# Fitting an antibody to a putative MbtH-like protein

This site on a putative bacterial MbtH-like protein poses a mixed chemical problem: an acidic helix lies beside tryptophan-bearing strands and loops. A binder has to cover greasy surface while compensating the charged groups it strips of water.

Target: MSTREHTAGPRVQVVVNHEEQYSIWPADREPPAGWTPVGVAGPEEECLDWIEAHWTDLRPLSLRRAMGAERVAAP

Starting antibody Fv: VH: EVQLVQSGAEVKKPGSSVKVSCKASGGNFRNDAISWVRQAPGQGLEWMGGIELVLGTTNYAQKFQGRVTITADESTSTAYMELSSLRSEDTAVYYCARALFQGIGTPSWGQGTLVTVSS VL: NFMLTQPHSVSESPGKTVTISCTRSSGSITDSTVYWYQQRPGSAPTTVIYRNSRRASGVPDRFSGSIDSSSNSASLTISGLKTEDEADYYCQSLDYSVRELVFGGGTKLTVL

Backbone model:
Amino acid sequence: MSTREHTAGPRVQVVVNHEEQYSIWPADREPPAGWTPVGVAGPEEECLDWIEAHWTDLRPLSLRRAMGAERVAAP
Amino acid sequence: EVQLVQSGAEVKKPGSSVKVSCKASGGNFRNDAISWVRQAPGQGLEWMGGIELVLGTTNYAQKFQGRVTITADESTSTAYMELSSLRSEDTAVYYCARALFQGIGTPSWGQGTLVTVSS
Amino acid sequence: NFMLTQPHSVSESPGKTVTISCTRSSGSITDSTVYWYQQRPGSAPTTVIYRNSRRASGVPDRFSGSIDSSSNSASLTISGLKTEDEADYYCQSLDYSVRELVFGGGTKLTVL
Repeated sequence: MSTREHTAGPRVQVVVNHEEQYSIWPADREPPAGWTPVGVAGPEEECLDWIEAHWTDLRPLSLRRAMGAERVAAP
Repeated sequence: EVQLVQSGAEVKKPGSSVKVSCKASGGNFRNDAISWVRQAPGQGLEWMGGIELVLGTTNYAQKFQGRVTITADESTSTAYMELSSLRSEDTAVYYCARALFQGIGTPSWGQGTLVTVSS
Repeated sequence: NFMLTQPHSVSESPGKTVTISCTRSSGSITDSTVYWYQQRPGSAPTTVIYRNSRRASGVPDRFSGSIDSSSNSASLTISGLKTEDEADYYCQSLDYSVRELVFGGGTKLTVL
């Protein structure tokens, strides 16, 4: 018996860096240095929908922390 | 709204190089990709290469590998495309286009830069 | 390493509907999103559809984009054709295996 046919083709994955910035990378290939998978993979549109829903503050994490630390130190 | 403004038209001799600039205003330059696309007279759009700013990666179409260099300066929100060893068939309008990878916002196009290669 | 194939030209009368196809040669059309660009004579391209079916700002709702995975194709549909719609139309997708953009060959729309 043949296996079920699936829609073939490379899928993509969402990757994140230490600054909580996101991008899309081929799912069958190691991300570039400094980037790790978030665990979301599939067609590009699904990955883009995930990014749109989860990346709500586009500032790098280090900047967000600096601004928070600056506010605490002010008084 | 992102606007892309390119440098002016150039006339070049065969064997020389050209460097076209593309300045972005508005939007979030750091989170986008910039592609370079050319169009020879009467022809279709031909992708030359692009840079993904947040990834720090640059990719070139195989046809242009070794002749094209794409860079960006985040401090000025400007991308550059340099094409070397120019030939008459490189005569074209060169466009930059923004934001084709991350789905944030509508992709936008520069006004185009005519590069004419003639002796 | 896929290609996107479009018809060379299409024509239709004002007020009618036209559909421009964009067929992917290998892999699935659903692996990456499809964009549609309009280029009027003497002008830079402008985006009409992004991410398969989303209209760019200012684009009338008579422009629509769709995906047909069974034919491995994308389509741009323009209803209520106007003479101002006469232009070249390009589809575009991303080939993630080599991280290159792929443009279709373009379709000249004539509105007669």

Every structure and binding outcome here is computed, and none is measured. Numbering is sequential along each chain. Binder residues are marked VH or VL, and unmarked residues belong to the target.

## The heavy-chain loops and their neighbours

Problem: Candidate 1 has glutamate in place of VH Gln102, which hydrogen-bonds to the Tyr22 backbone, and alanine in place of VH Gly103, which grazes Leu48. Is it a better binder than the start?

Solution: No, it is predicted to be poorer, so the start stays. Its pose is too uncertain for contacts to explain why.

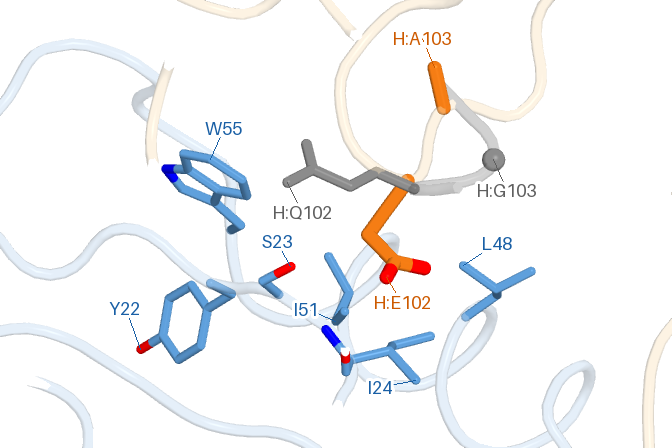
VH Glu102 and VH Ala103 are overlaid on the earlier pose near Tyr22 and Leu48, with old side chains gray, new ones orange and target residues blue. Each close-up shows one of several predicted models, with close polar atoms joined by dashes; only those that persist from model to model count as bonds in the text.

Problem: Candidate 2 has phenylalanine in place of VH Asn28, which brushes Leu58, and leucine in place of VH Asn31, which rests against Trp55. Would it bind better or worse?

Solution: Better, by prediction, and it becomes the best design so far. VH Phe28 lies against Arg59, while VH Leu31 finds no steady partner. The ring may bury more surface, but neither mutation is tested alone.

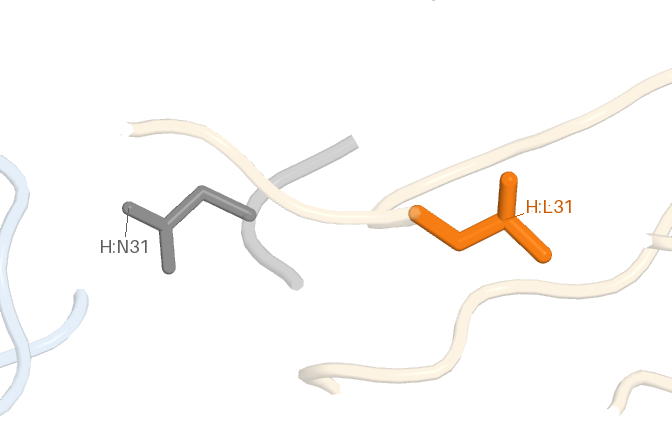
VH Leu31 appears with the old binder overlaid on the new pose and no target residue close enough to draw.

Problem: Candidate 3 has glutamate in place of VH Thr106, which lacks steady contact, and lysine in place of VL Leu94, which grazes Glu44. Does this undermine the best design so far?

Solution: No, predicted binding improves greatly, and both mutations carry forward. Neither new residue steadily touches the target. Elsewhere, VH Phe101 meets Leu58, VH Ile104 meets Glu52 and VH Gln102 hydrogen-bonds to Ser23, while VL Arg99 loses its bond to the Ile24 backbone. The benefit may be indirect, through loop positioning.

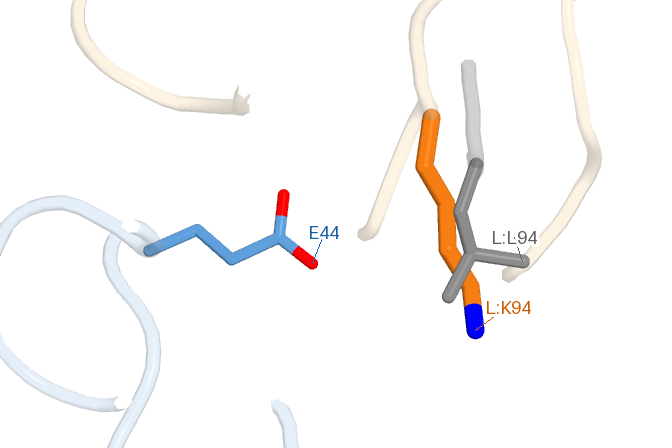
VL Lys94 is shown with Glu44.

## The light-chain loops around Glu44

Problem: Candidate 4 has arginine in place of VL Gly27, which lacks steady contact, and phenylalanine in place of VL Tyr96, which touches Val12, Ile24 and Glu44 and hydrogen-bonds to Glu44 and, through its backbone, Arg29. Is it a better binder?

Solution: No, it is predicted to be on par and is set aside. VL Phe96 keeps the packing without the hydrogen bonds, and VL Arg27 approaches the like-charged Arg11. A new salt bridge from VL Lys94 to Glu44 may compensate.

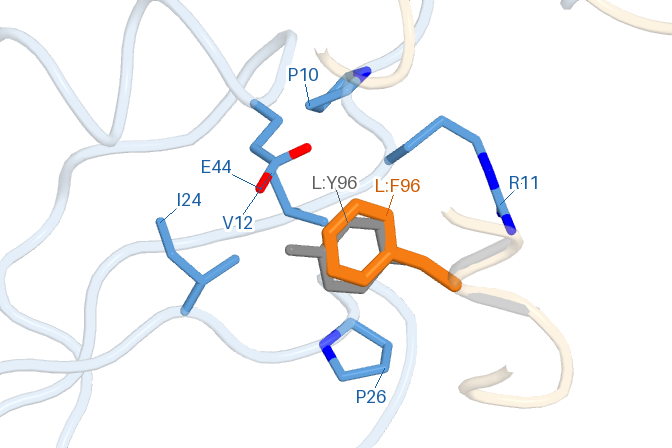
VL Phe96 is shown with Val12, Ile24 and Glu44.

Problem: Candidate 5 has arginine in place of VL Thr30, which skims Pro43 and Glu44, and threonine in place of VL Ser32, which skims Glu44. Would it bind better or worse?

Solution: Neither; modelled binding is about the same, and it is not kept. VL Thr32 settles against Glu44, while VL Arg30 only brushes Thr3 and Pro43. These contacts probably contribute little.

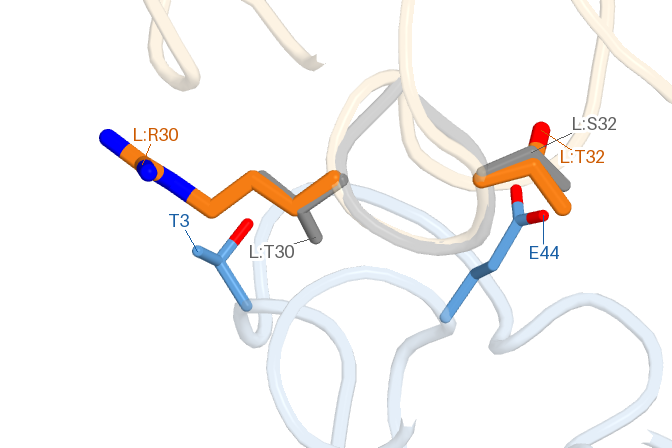
VL Arg30 and VL Thr32 appear with Thr3 and Glu44.

## The hydrophobic patches and the helix

Problem: Candidate 6 has phenylalanine in place of VH Leu55, which covers Ser23, Trp25 and Trp35, and again arginine in place of VL Thr30, beside Pro43 and Glu44. Does this undermine binding?

Solution: No, it keeps pace in the prediction but is not adopted. VH Phe55 adds Val15 and Pro32, VH Leu31 reaches Gln21, and VL Arg30 stays peripheral. Leucine apparently supplies enough hydrophobic surface already.

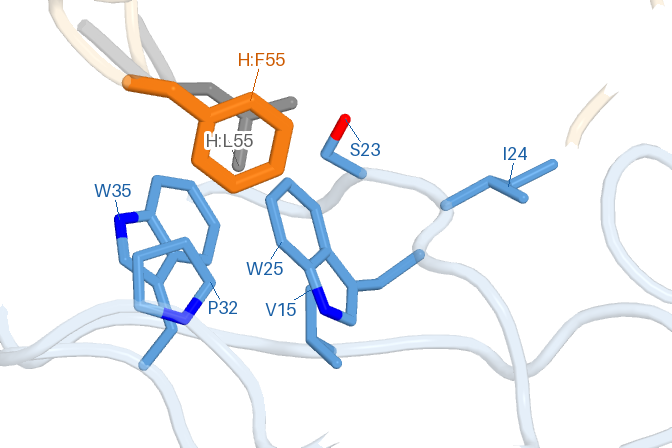
VH Phe55 is shown with Val15, Trp25, Pro32 and Trp35.

Problem: Candidate 7 has phenylalanine in place of VH Leu100, which lacks steady contact, and tryptophan in place of VH Ile104, which lies against Ile51 and Glu52. Is it a better binder?

Solution: No, it is predicted to be poorer and is dropped. VH Phe100 reaches Leu58, but VH Trp104 only grazes Ile51 and Leu58. Glu45 loses its packing with VL Arg51 and its salt bridge with VL Arg54. Added bulk may unsettle the fit against the helix.

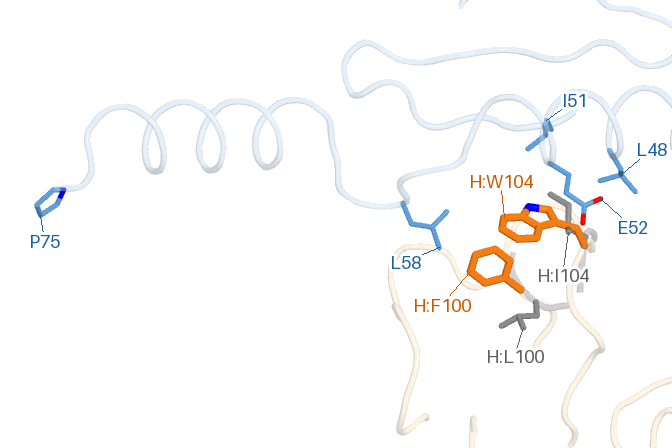
VH Trp104 and VH Phe100 appear with Ile51, Glu52 and Leu58.

Problem: Candidate 8 has proline in place of VH Val54, which touches Gln21 and Trp35, and alanine in place of VL Thr33, which touches Glu44 and Glu45 and hydrogen-bonds to Glu44 through both backbone and side chain. Would it bind better or worse?

Solution: Worse, as computed, so it is dropped. VH Pro54 retains only Trp35 and VL Ala33 only the backbone bond, though VH Leu55 gains Pro32. The missing hydroxyl is a plausible cost, but proline may contribute.

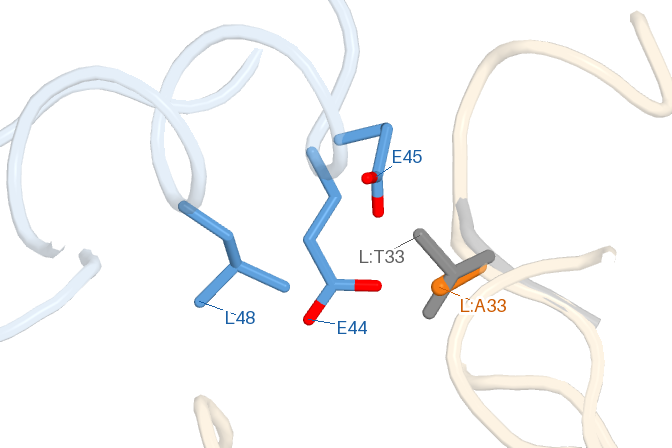
VL Ala33 is shown with Glu44, Glu45 and Leu48.

## The edge by Arg11 and Arg29

Problem: Candidate 9 has arginine in place of VH Gly105, which lacks steady contact, and isoleucine in place of VL Tyr96, the partner of Val12, Ile24, Arg29 and Glu44. Does this undermine binding?

Solution: No, predicted binding holds level, and the best design so far stands. VH Arg105 finds no steady partner, VL Ile96 touches Pro10, Val12 and Pro26, and VL Lys94 pairs with Glu44. As with phenylalanine, that salt bridge may offset the missing hydroxyl.

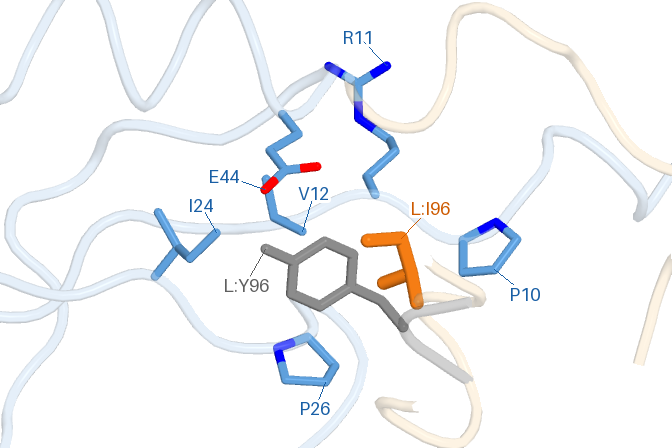
VL Ile96 is shown with Pro10, Val12 and Pro26.

Problem: Candidate 10 has isoleucine in place of VH Thr57, which rests on Trp25, and glutamate in place of VL Ser97, whose backbone hydrogen-bonds to Arg29. Is it a better binder?

Solution: Yes, it is predicted to be better, and both mutations carry forward. VL Glu97 forms salt bridges with Arg11 and Arg29 despite nearby Asp28, while VH Ile57 only brushes Trp25. VL Arg99 regains its Ile24 backbone bond and leaves Pro26. Charge pairing is a likely contributor, though it is not isolated.

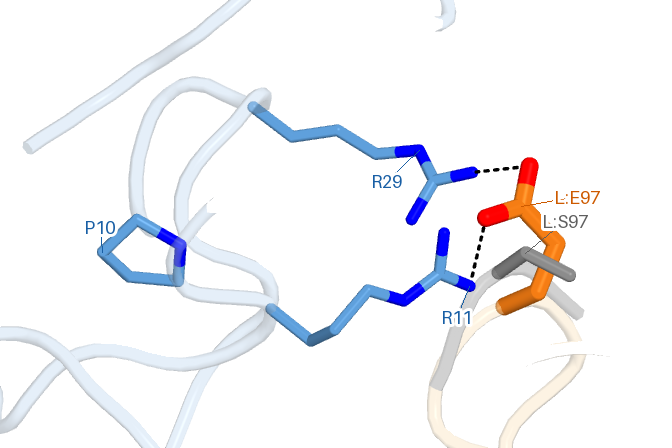
VL Glu97 is shown with Pro10, Arg11 and Arg29.

## The acidic helix

Problem: Candidate 11 has glycine in place of VL Ser32, which grazes Glu44, and proline in place of VL Thr33, which hydrogen-bonds to Glu44 and touches Glu45. Would it bind better or worse?

Solution: Far worse, by prediction, and it is dropped. Both new residues still touch Glu44, but VL Pro33 makes no hydrogen bonds to it. VL Asp31 also loses its backbone bond there, and some VH packing disappears. Proline lacks both a hydroxyl and a backbone NH, which may explain the loss, although glycine could also loosen the loop.

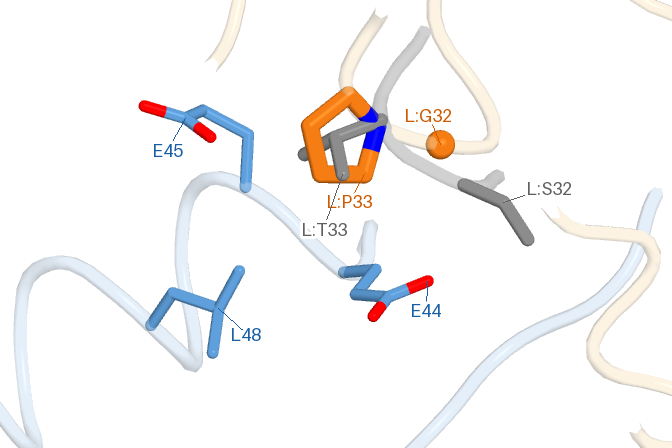
VL Gly32 and VL Pro33 appear with Glu44, Glu45 and Leu48.

Problem: Candidate 12 has glutamine in place of VH Leu55, which covers Ser23 and Trp35, and histidine in place of VL Arg51, which touches Leu48 and forms salt bridges with Glu45, Asp49 and Glu52. Does this undermine binding?

Solution: Yes, predicted binding falls sharply, and it is dropped. No reliable pose emerges. Histidine, shorter and mostly neutral, probably cannot replace arginine among these acids, and polar glutamine may suit Trp35 poorly.

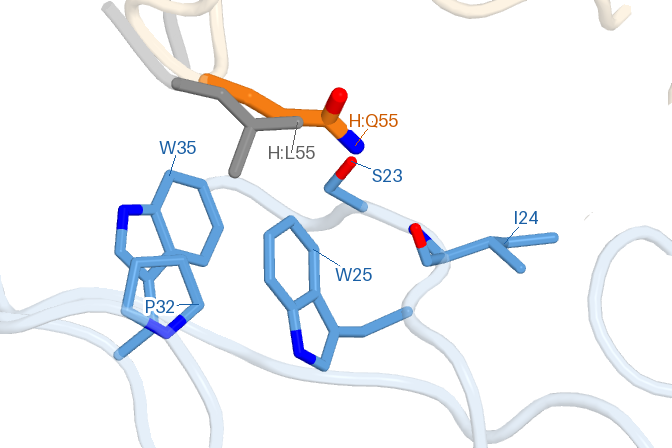
VH Gln55 is overlaid on the earlier pose near Ser23, Trp25 and Trp35.

Problem: Candidate 13 has asparagine in place of VH Gly103, which grazes Leu48, and glycine in place of VL Thr30, which skims Pro43 and Glu44. Is it a better binder?

Solution: No, it is modelled as on par and is not kept. VH Asn103 and VH Ile104 settle against Leu48, while VL Gly30 brushes Pro43. VL Glu97 loses its Arg11 salt bridge, perhaps cancelling the added packing.

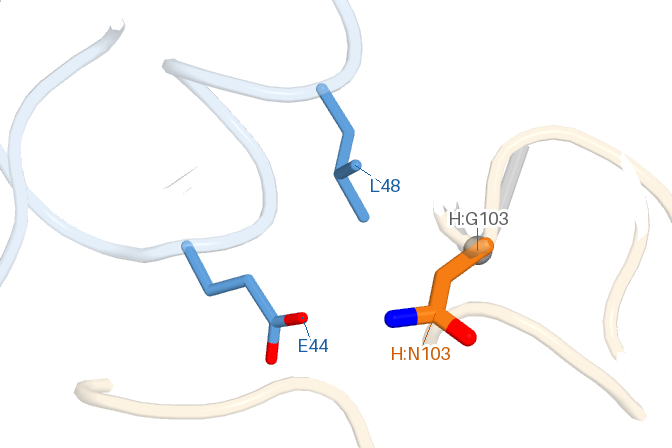
VH Asn103 is shown with Glu44 and Leu48.

Problem: Candidate 14 has glutamate in place of VH Ile104, which touches Ile51 and Glu52, and histidine in place of VL Arg51, the partner of Glu45, Leu48, Asp49 and Glu52. Would it bind better or worse?

Solution: Far worse, as computed, so it is dropped. Its pose is uncertain, but removing positive charge and adding negative charge beside an acidic helix probably weakens attraction. Neither mutation can be singled out.

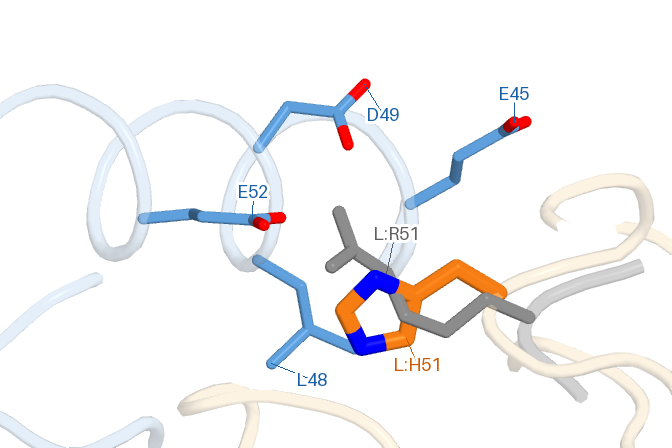
VL His51 is shown with Glu45, Asp49 and Glu52.

## The tryptophan patch and the rim

Problem: Candidate 15 has glycine in place of VH Phe28, now resting on Leu58, and glutamate in place of VH Ile57, which brushes Trp25. Does this undermine binding?

Solution: Yes, predicted binding weakens, and it is dropped. VH Gly28 makes no steady contact, VH Glu57 lies against Trp25, and VL Asp31 and VL Glu97 lose their Arg11 salt bridges. Removing the ring and placing a charge beside tryptophan may both be costly.

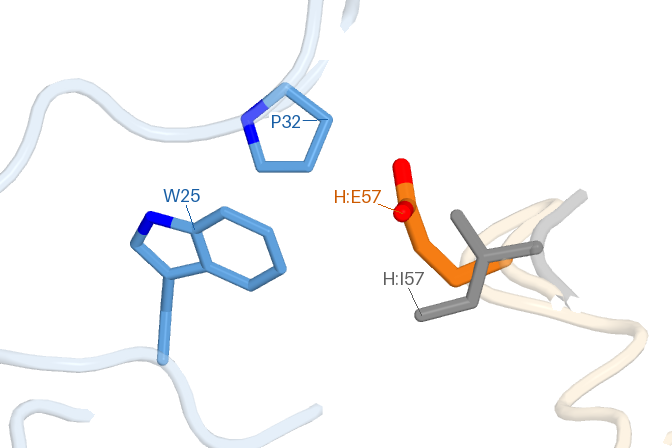
VH Glu57 is shown with Trp25 and Pro32.

Problem: Candidate 16 has aspartate in place of VH Leu55, which covers Ser23 and Trp35, and leucine in place of VH Gly103, which grazes Leu48. Is it a better binder?

Solution: No, it is predicted to be far poorer and is dropped. VH Asp55 touches and hydrogen-bonds to Trp35 but leaves Ser23, and VH Leu103 only skims Leu48. VL Asp31 trades Arg11 for Gly9, and VL Thr33 loses its Glu44 packing. The new bond probably cannot repay burying a charge, though VH Leu103 may also strain its loop.

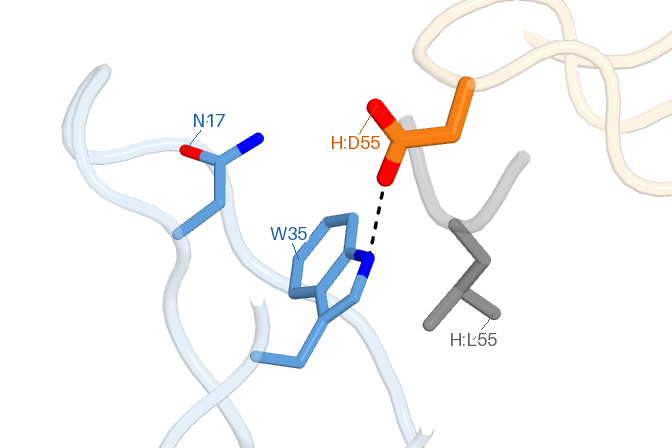
VH Asp55 appears near Asn17 and Trp35, with the old binder overlaid on the new pose.

Problem: Candidate 17 has histidine in place of VL Asp31, which pairs with Arg11 and bonds backbone to backbone with Glu44, and asparagine in place of VL Ser32, which grazes Glu44. Would it bind better or worse?

Solution: Neither; expected binding is about the same, and it is not kept. VL His31 touches Gly9 and retains the backbone bond, while VL Asn32 still grazes Glu44. Arg11 loses its salt bridges, including that with VL Glu97, suggesting they are dispensable.

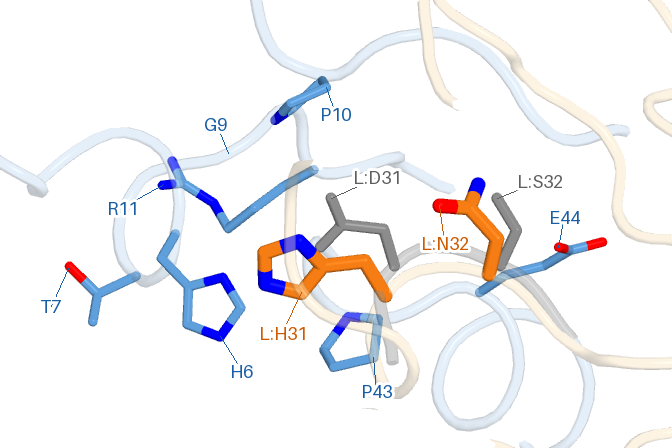
VL His31 and VL Asn32 appear with Gly9, Arg11 and Glu44.

## The whole interface

Candidate 10 is the overall best, with a confidently modelled interface and far better predicted binding than the start. It carries VH Phe28, VH Leu31, VH Ile57, VH Glu106, VL Lys94 and VL Glu97.

Final design: VH: EVQLVQSGAEVKKPGSSVKVSCKASGGFFRLDAISWVRQAPGQGLEWMGGIELVLGITNYAQKFQGRVTITADESTSTAYMELSSLRSEDTAVYYCARALFQGIGEPSWGQGTLVTVSS VL: NFMLTQPHSVSESPGKTVTISCTRSSGSITDSTVYWYQQRPGSAPTTVIYRNSRRASGVPDRFSGSIDSSSNSASLTISGLKTEDEADYYCQSKDYEVRELVFGGGTKLTVL

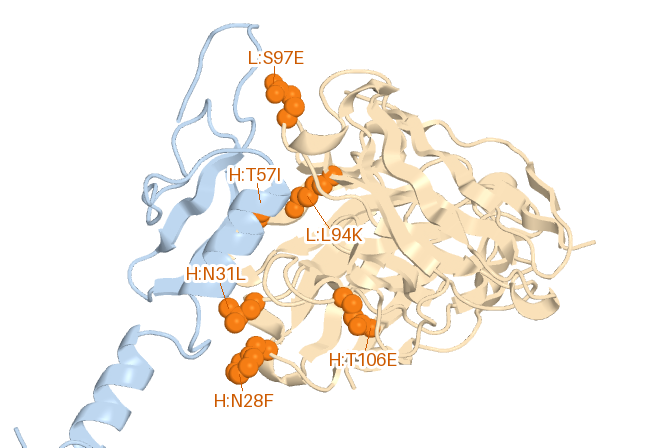
The final complex shows the target in pale blue, the binder in pale orange and side chains that differ from the start as orange spheres.

The predictions favor positive charge facing the acidic helix, from VL Arg51 and VL Arg54, and hydrogen bonds to Glu44 from VL Thr33 and the backbone of VL Asp31. They favor an acid at VL 97 near Arg29, neutral glutamine at VH 102 beside Ser23, and hydrophobic side chains at VH 28, VH 54, VH 55, VH 104 and VL 96. VH Glu106 and VL Lys94 are best kept together.

Because the mutations come in pairs, these preferences remain inferences. The changes to avoid appear to be polar residues at VH 55, great bulk or negative charge at VH 104, histidine at VL 51, and replacements at VL 33 that give up hydrogen bonds to Glu44.